Side-chain replacements in a minibinder against phosphoribosylglycinamide formyltransferase 1

The target is phosphoribosylglycinamide formyltransferase 1 from Bdellovibrionales.

Target sequence: MLGTRKPKNSAVFISGGGSTLQALLEHQMSSSIRLVVSNRKKAAGLLKAKRFGCQTFYFGKEQSYSDLSQKLTSMKIEAIFLAGFMKILPEDFVADWEGKIFNIHPSLLPEFPGLNSFERSFQSGSRVGATIHAVNHKMDEGQIFLQKEVPLLKIVQNKKRDHSVQMAEIALRQTEQHLLREFSIRKWI

Starting binder sequence: MTDEEIDKLSDLEAFKLFLKLYSKYENKKLEKGPSPEIQRMLKELEDMTDEEFKEFLKEEKKKQQ

Modelled complex:
């Protein structure tokens, strides 16, 4: 356990459809999520945020990360969850929010950090899974909070299957959903 | 069931088996029923053909977006 309490107010950062955001909103975390930030004005996940009663904020090219920090502070945000957010956070921003930024990564870190981790782990025949970790200045190297391997993957993982990649990816998503449910009931900070 | 028997299943049959066992495995640990998402998928797959399964996989991938 990394923390001693749950945040009273949290924000979720997205860039797209918000499937991870929706999972967080459907679990216990929904009571703390106050703000959904997107770097893309038309991200479908913003509609999901509004349906669940969250305030939304478009973080566009004209705004600095200092502006973003001011918005977050004004809403008394205590934690940030990166849920498919496709921008690299600047080191100064990460430092200002040290210990309060969390991400879900589709590998069993420290295995397969970085891009295309599902594809790399699946094609190598390695274990497939997901990790929720704290974000620090080095990509995918923050303290591991929760981790889960996809169980029973061998049933669908076979070179001879035409759809093995697609089936395994769905299996990973189900395992991510389980992991997000577990995270939502834990103490983070 | 043996690894050889599993390898003979079609992709659709293997996926249905996976979802059933995955749900049983996870539910025993959590003392909860199958997730709504898994229940939905199992119901959709119940009488599905292989061609319908291809479309199902495409639709599920769109949901990741």
């Amino acid at each position: 356990m990394l923390g001693t309490r749950k945040p009273k107010n949290s924000a979720v950062f997205i860039s797209g459809g918000g499937s991870t955001l929706q999972a967080l909103l459907e679990h216990q975390m929904s009571s703390s999520i106050r703000l959904v930030v997107s770097n893309r004005k038309k991200a479908a996940g913003l509609l999901k945020a509004k349906r669940f009663g969250c305030q939304t904020f478009y973080f566009g090219k004209e705004q600095s990360y200092s502006d973003l920090s001011q918005k977050l502070t004004s809403m008394k945000i205590e934690a940030i969850f990166l849920a498919g957010f496709m921008k690299i956070l600047p080191e100064d921003f990460v430092a200002d929010w040290e210990g309060k930024i969390f991400n879900i990564h589709p590998s069993l870190l420290p295995e397969f950090p970085g891009l295309n981790s599902f594809e790399r782990s699946f094609q190598s025949g390695s274990r497939v899974g997901a990790t929720i970790h704290a974000v620090n200045h080095k990509m995918d190297e923050g303290q591991i909070f929760l981790q889960k391997e996809v169980p029973l993957l061998k049933i669908v993982q076979n070179k001879k299957r035409d759809h093995s990649v697609q089936m395994a990816e769905i299996a990973l998503r189900q395992t991510e959903q389980h992991l997000l449910r577990e995270f939502s009931i834990r103490k983070w900070i | 069931m043996t690894d050889e028997e599993i390898d003979k299943l079609s992709d659709l049959e293997a996926f249905k088996l996976f979802l059933k066992l995955y749900s049983k495995y996870e539910n025993k640990k959590l003392e909860k029923g199958p997730s709504p998402e898994i229940q939905r998928m199992l119901k959709e797959l119940e009488d599905m053909t292989d061609e319908e399964f291809k479309e199902f996989l495409k639709e599920e991938k769109k949901k990741q977006q």

All structures and binding effects described here are predicted by computation, and none has been measured in a laboratory.

The starting binder serves as the first template, the design against which a variant is compared. The first replacement is F53Y, in the binder's fourth helix, where the phenylalanine rests against target M167. In the F53Y variant, predicted recognition of the target is far poorer than in the template. No reliable bound arrangement emerges, so there are no new contacts to examine. Tyrosine adds only a hydroxyl, which suggests that the tip of this ring has little room or no suitable polar partner.

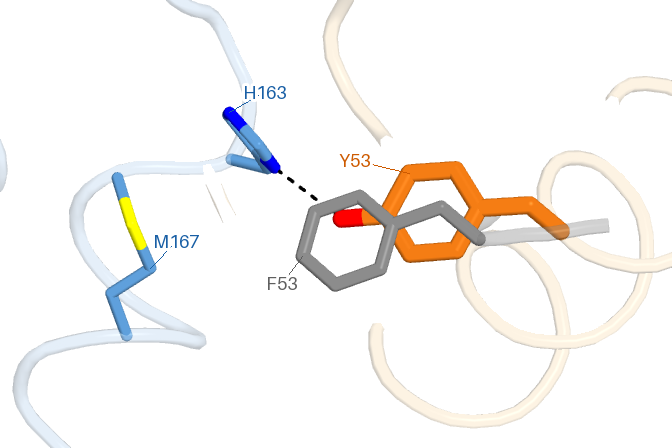
Binder replacement F53Y near target H163 and M167, with the old side chain in gray, the new one in orange and target residues in blue. These views use one predicted model apiece and draw its polar contacts as dashes; the discussion ignores those that don't recur across predictions.

A14E changes a small residue in the binder's second helix that only grazes target I155, V156 and R161. The likely effect of A14E is that binding gets weaker. The glutamate lies against target R161 and M167, forms a salt bridge with R161 and hydrogen-bonds to H163. However, the binder shifts, and its I6 and D7 lose their contacts with the target. Accommodating a long, charged side chain in partly nonpolar surroundings may cost more than the salt bridge returns.

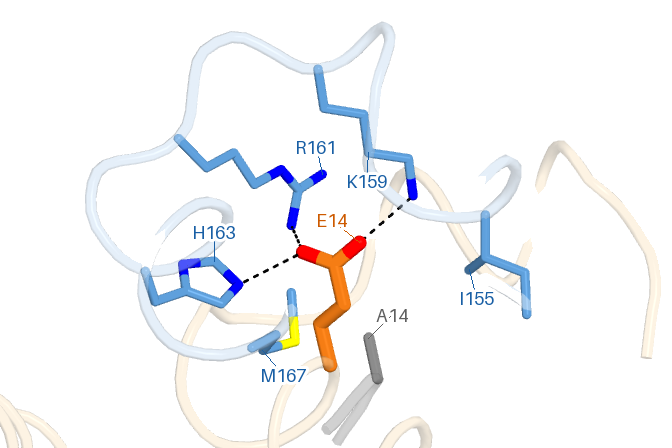
Binder replacement A14E with target I155, K159, R161, H163 and M167.

F53W returns to the binder phenylalanine that leans on target M167. With F53W introduced, the computed affinity for the target falls sharply. The tryptophan still meets M167, while binder L57 loses its contact with target Q166 and binder L21 gains one with target L152. These small changes do not explain so large a drop. Together with the tyrosine result, it suggests a space that fits phenylalanine and resists anything larger.

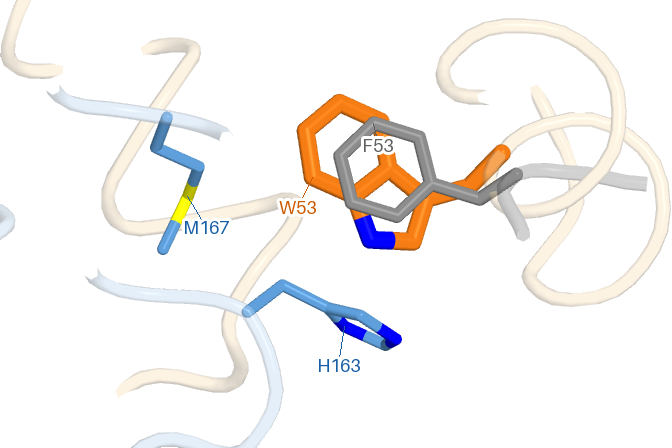
Binder replacement F53W beside target H163 and M167.

In the binder's fourth helix, E60R reverses the charge of a glutamate that lies against target I170 and forms a salt bridge with target R173. Carrying E60R, the binder is predicted to bind worse than the template. The arginine keeps the contact with I170, but the salt bridge is gone. Placing a positive charge beside another, where an attractive pair used to be, is the probable cause.

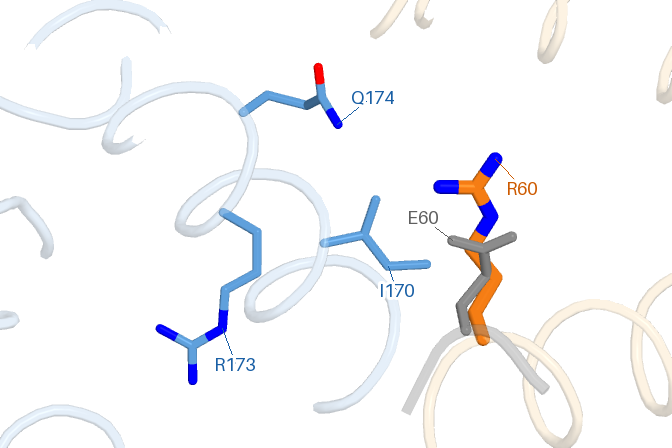
Binder replacement E60R with target I170, R173 and Q174.

F15Q alters a phenylalanine in the binder's second helix that sits on target M167 and I170. In the F15Q variant, modelled recognition of the target is much poorer than in the template. The prediction does not settle on a dependable complex. Methionine and isoleucine offer a greasy surface, and a polar amide is presumably a poor substitute for the broad ring that covered it.

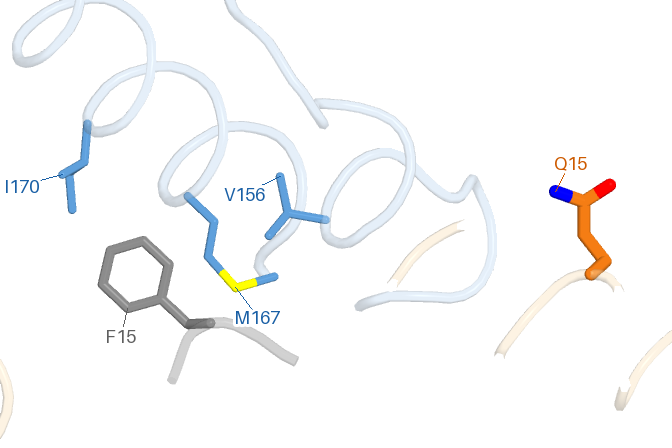
Binder replacement F15Q, laid onto the template's pose, with target V156, M167 and I170.

Near the end of the binder's fourth helix, Q64M replaces a glutamine that rests on target E169 and R173. The likely effect of Q64M is that binding gets stronger. Methionine keeps those contacts and also reaches target I170. Elsewhere, binder E31 gains a salt bridge with target R181 and binder K61 settles against target E169, while binder L17 and E37 lose some packing. A flexible nonpolar chain plausibly suits both I170 and the hydrocarbon stems of the charged residues around it. This variant becomes the template.

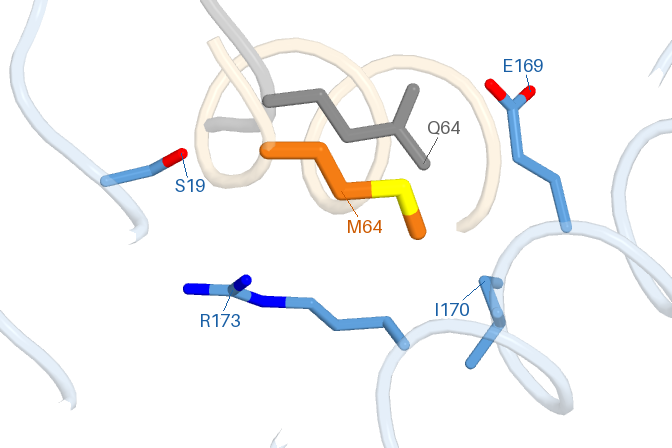
Binder replacement Q64M among target S19, E169, I170 and R173.

F18I changes a ring in the binder's second helix that nestles among target L152, I155, V156 and A171. With F18I introduced, the predicted affinity falls steeply. Isoleucine touches L152 and I155 but no longer reaches V156 or A171. Farther along the binder, E26 loses its links to target K148 and H178, and E31 loses its salt bridge. Being hydrophobic is apparently not enough here, and the side chain probably has to span the whole patch.

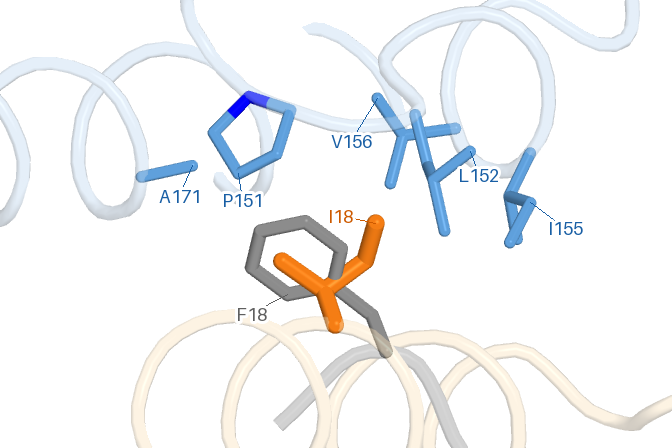
Binder replacement F18I with target P151, L152, I155, V156 and A171.

I6W enlarges a residue in the binder's first helix that lies against target I155 and makes a backbone hydrogen bond to target R161. Carrying I6W, the binder is expected to bind far worse than the template. Tryptophan keeps those contacts and adds packing on V156 and R161. Meanwhile, binder D11 stops packing on R161, and binder D7 loses its hydrogen bond to target N158. The large ring may disturb how the binder meets this target loop, a reminder that a side chain can touch more of the target while the whole fits less well.

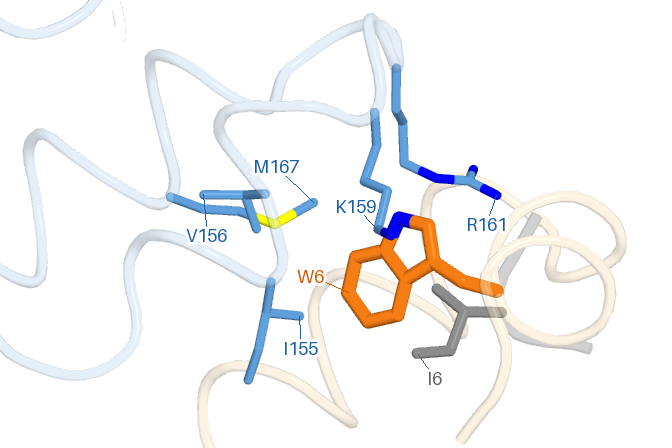
Binder replacement I6W, with the template laid onto the variant's pose, near target I155, V156, K159, R161 and M167.

In the binder's third helix, I38W replaces an isoleucine that leans on target Q174. In the I38W variant, computed recognition of the target is poorer than in the template. Tryptophan still meets Q174, but binder Y22 loses its hydrogen bond to the backbone of that residue. The links from binder E26 to target H178 and from binder E31 to target R181 also disappear. The extra bulk seems to unsettle neighboring polar contacts without finding a new partner of its own.

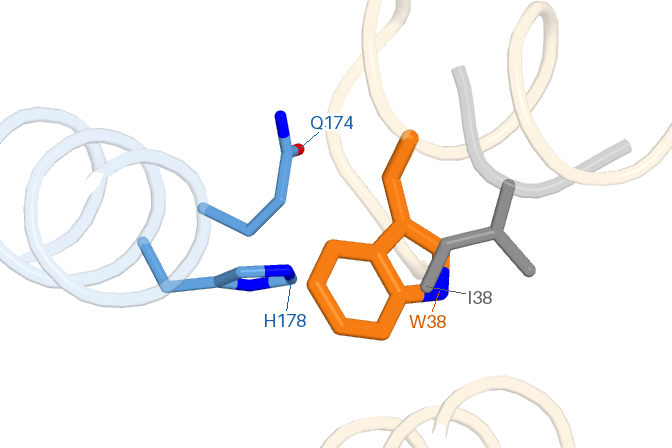
Binder replacement I38W next to target Q174 and H178.

D11Y replaces an aspartate near the start of the binder's second helix. That aspartate sits against target R161, H163 and M167, forms a salt bridge with R161, and hydrogen-bonds to the backbone of D162 and H163. The likely effect of D11Y is that binding gets much weaker. No trustworthy bound structure is obtained. A compact carboxylate can accept backbone hydrogen bonds while pairing with an arginine, and a large neutral ring probably cannot fill either role in this spot.

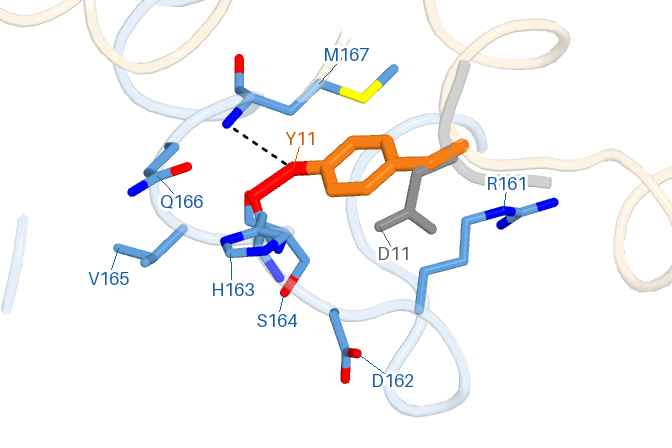
Binder replacement D11Y beside target R161, D162, H163, S164, V165, Q166 and M167.

L9H lies in the loop between the binder's first and second helices, where the leucine's backbone hydrogen-bonds to target R161. With L9H introduced, the modelled affinity drops by a wide margin. The backbone bond survives, and binder L17 even regains contact with target I155, so the contacts do not account for the result. One possibility is that leucine helps hold the binder's own loop in shape.

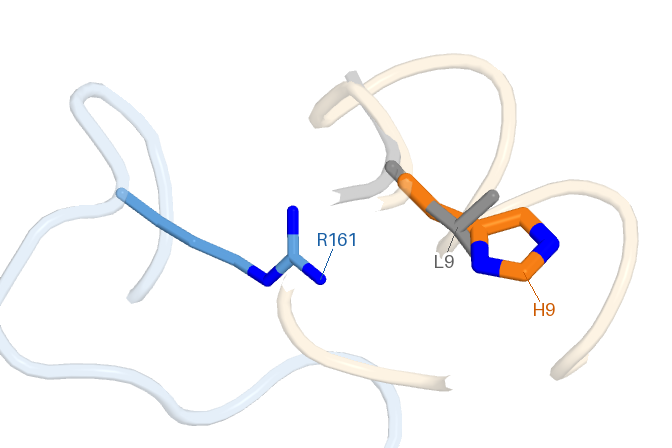
Binder replacement L9H near target R161.

In the same binder loop, S10R replaces a serine whose backbone also hydrogen-bonds to target R161. Carrying S10R, the binder is predicted to bind much worse than the template. Its placement on the target is too uncertain for contacts to be read. Arginine could be repelled by R161, or the small serine may be needed to shape the start of the following helix. This variant cannot separate those explanations.

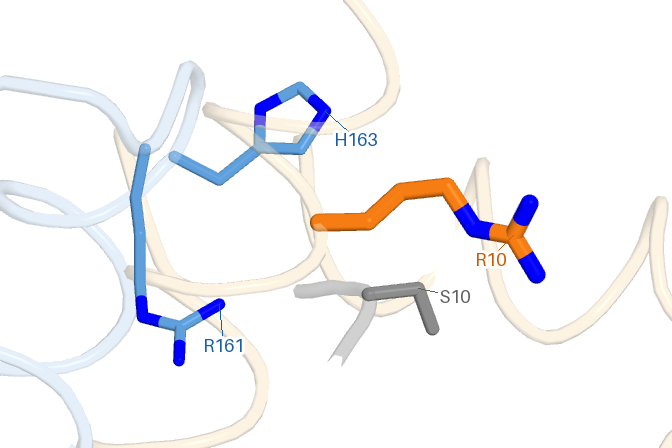
Binder replacement S10R, laid onto the template's pose, with target R161 and H163.

A14V revisits the binder alanine that only brushes target I155, V156 and R161. In the A14V variant, predicted recognition of the target is improved over the template. Valine packs against I155, R161 and M167. Contacts from the binder's first helix are lost, namely D3 with target K154, I6 with I155 and D7 with N158. Glutamate here gave up the same I6 and D7 contacts, so their loss alone is unlikely to decide the outcome. The difference is more plausibly that short, nonpolar valine fills the gap without bringing a charge into it. This variant, which retains Q64M, becomes the template.

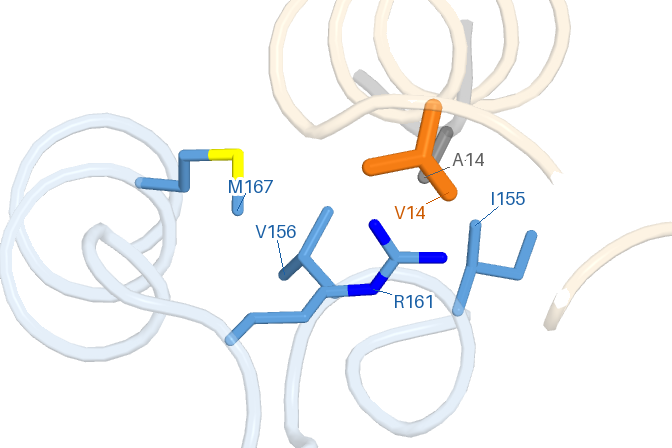
Binder replacement A14V among target I155, V156, R161 and M167.

M41L changes a methionine in the binder's third helix that lies on target I170 and Q174. The likely effect of M41L is that binding gets weaker. Leucine makes only glancing contact with these residues, and binder K61 no longer packs on target E169. Although similar in volume, leucine is shorter and branched, so it probably lacks the reach of methionine.

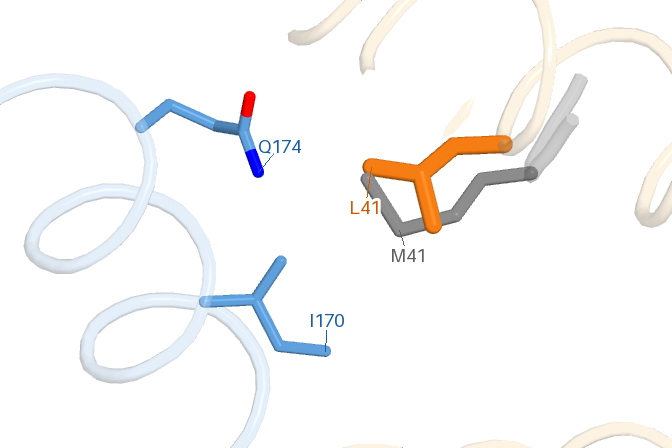
Binder replacement M41L with target I170 and Q174.

Q65H alters the binder's last residue, whose backbone hydrogen-bonds to that of target G17. With Q65H introduced, the computed affinity falls. Histidine has no lasting contact with the target. Binder M64 also loses a backbone hydrogen bond to target S19, although binder E60 gains one to target R173. Since the original bond came from the backbone, the side chain presumably acts indirectly, by changing how the end of the chain lies.

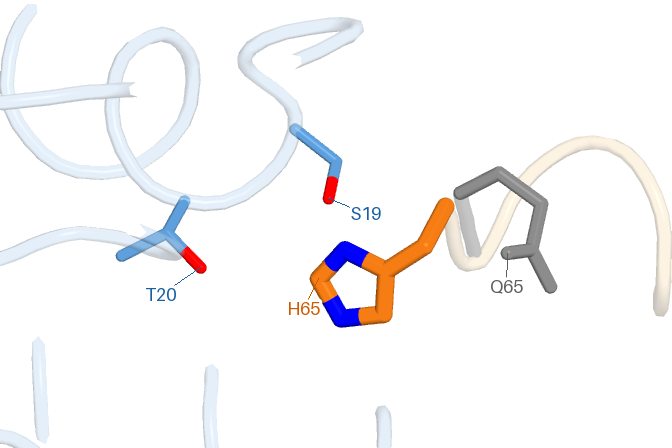
Binder replacement Q65H near target S19 and T20.

I38L swaps the binder isoleucine resting on target Q174 for its isomer. Carrying I38L, the binder is expected to bind about as well as the template, which stays unchanged. Leucine only skims Q174, and the contacts from binder K61 to target E169 and from binder M64 to target S19 are lost. These contacts evidently can go at little predicted cost. Considered alongside tryptophan, leucine suggests that avoiding bulk matters more at this position than packing closely.

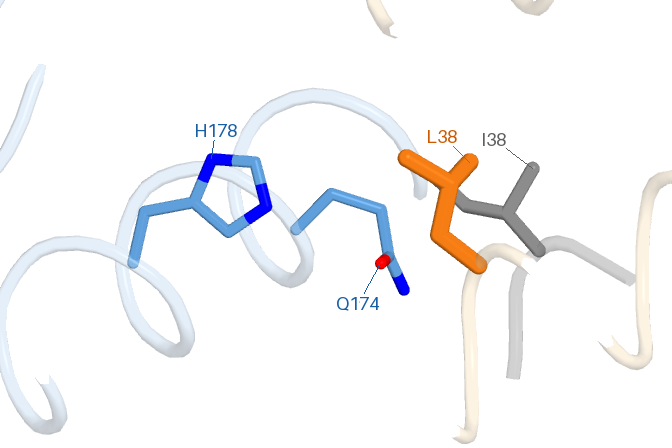
Binder replacement I38L next to target Q174 and H178.

The best design overall carries A14V+Q64M, each of which improved the prediction when added separately. It is predicted to bind far better than the starting binder, and its interface is modelled with confidence.

Final binder sequence: MTDEEIDKLSDLEVFKLFLKLYSKYENKKLEKGPSPEIQRMLKELEDMTDEEFKEFLKEEKKKMQ

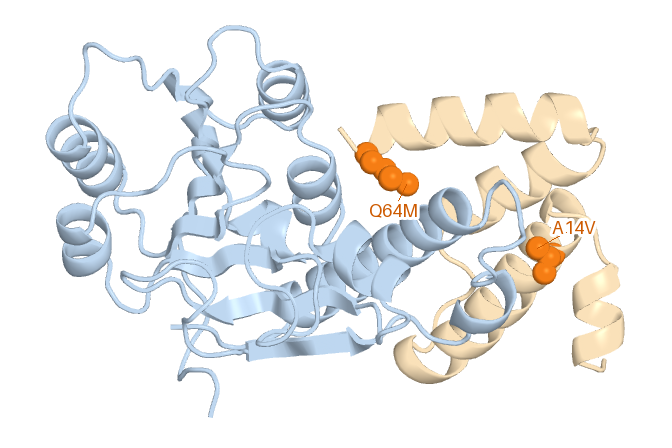
The whole final complex, with the target in pale blue, the binder in pale orange and the side chains that differ from the start as orange spheres.

For this target, the predictions favor a closely fitted hydrophobic center. Binder F18 spans target L152, I155, V156 and A171, binder F15 covers M167 and I170, and binder F53 meets H163 and M167. Phenylalanine is preferred to every alternative tried at these positions. Around them, the favored side chains are a small nonpolar valine at binder position 14, long flexible methionines at 41 and 64 to reach target I170, and isoleucine or leucine at 38.

The predictions also favor acidic partners for the target's arginines, with binder D11 at R161 and the adjoining backbone, and binder E60 at R173. Binder I6, L9, S10 and Q65 appear worth keeping, even though their contacts are mainly through the backbone. Binder Y22 and E26 supply hydrogen bonds to target T175 and H178, but their importance is untested. The changes to avoid, according to the predictions, are larger rings at binder positions 6, 38 and 53, a ring in place of D11, shorter or more polar residues in the hydrophobic center, glutamate at 14, and positive charge beside target R161 or R173.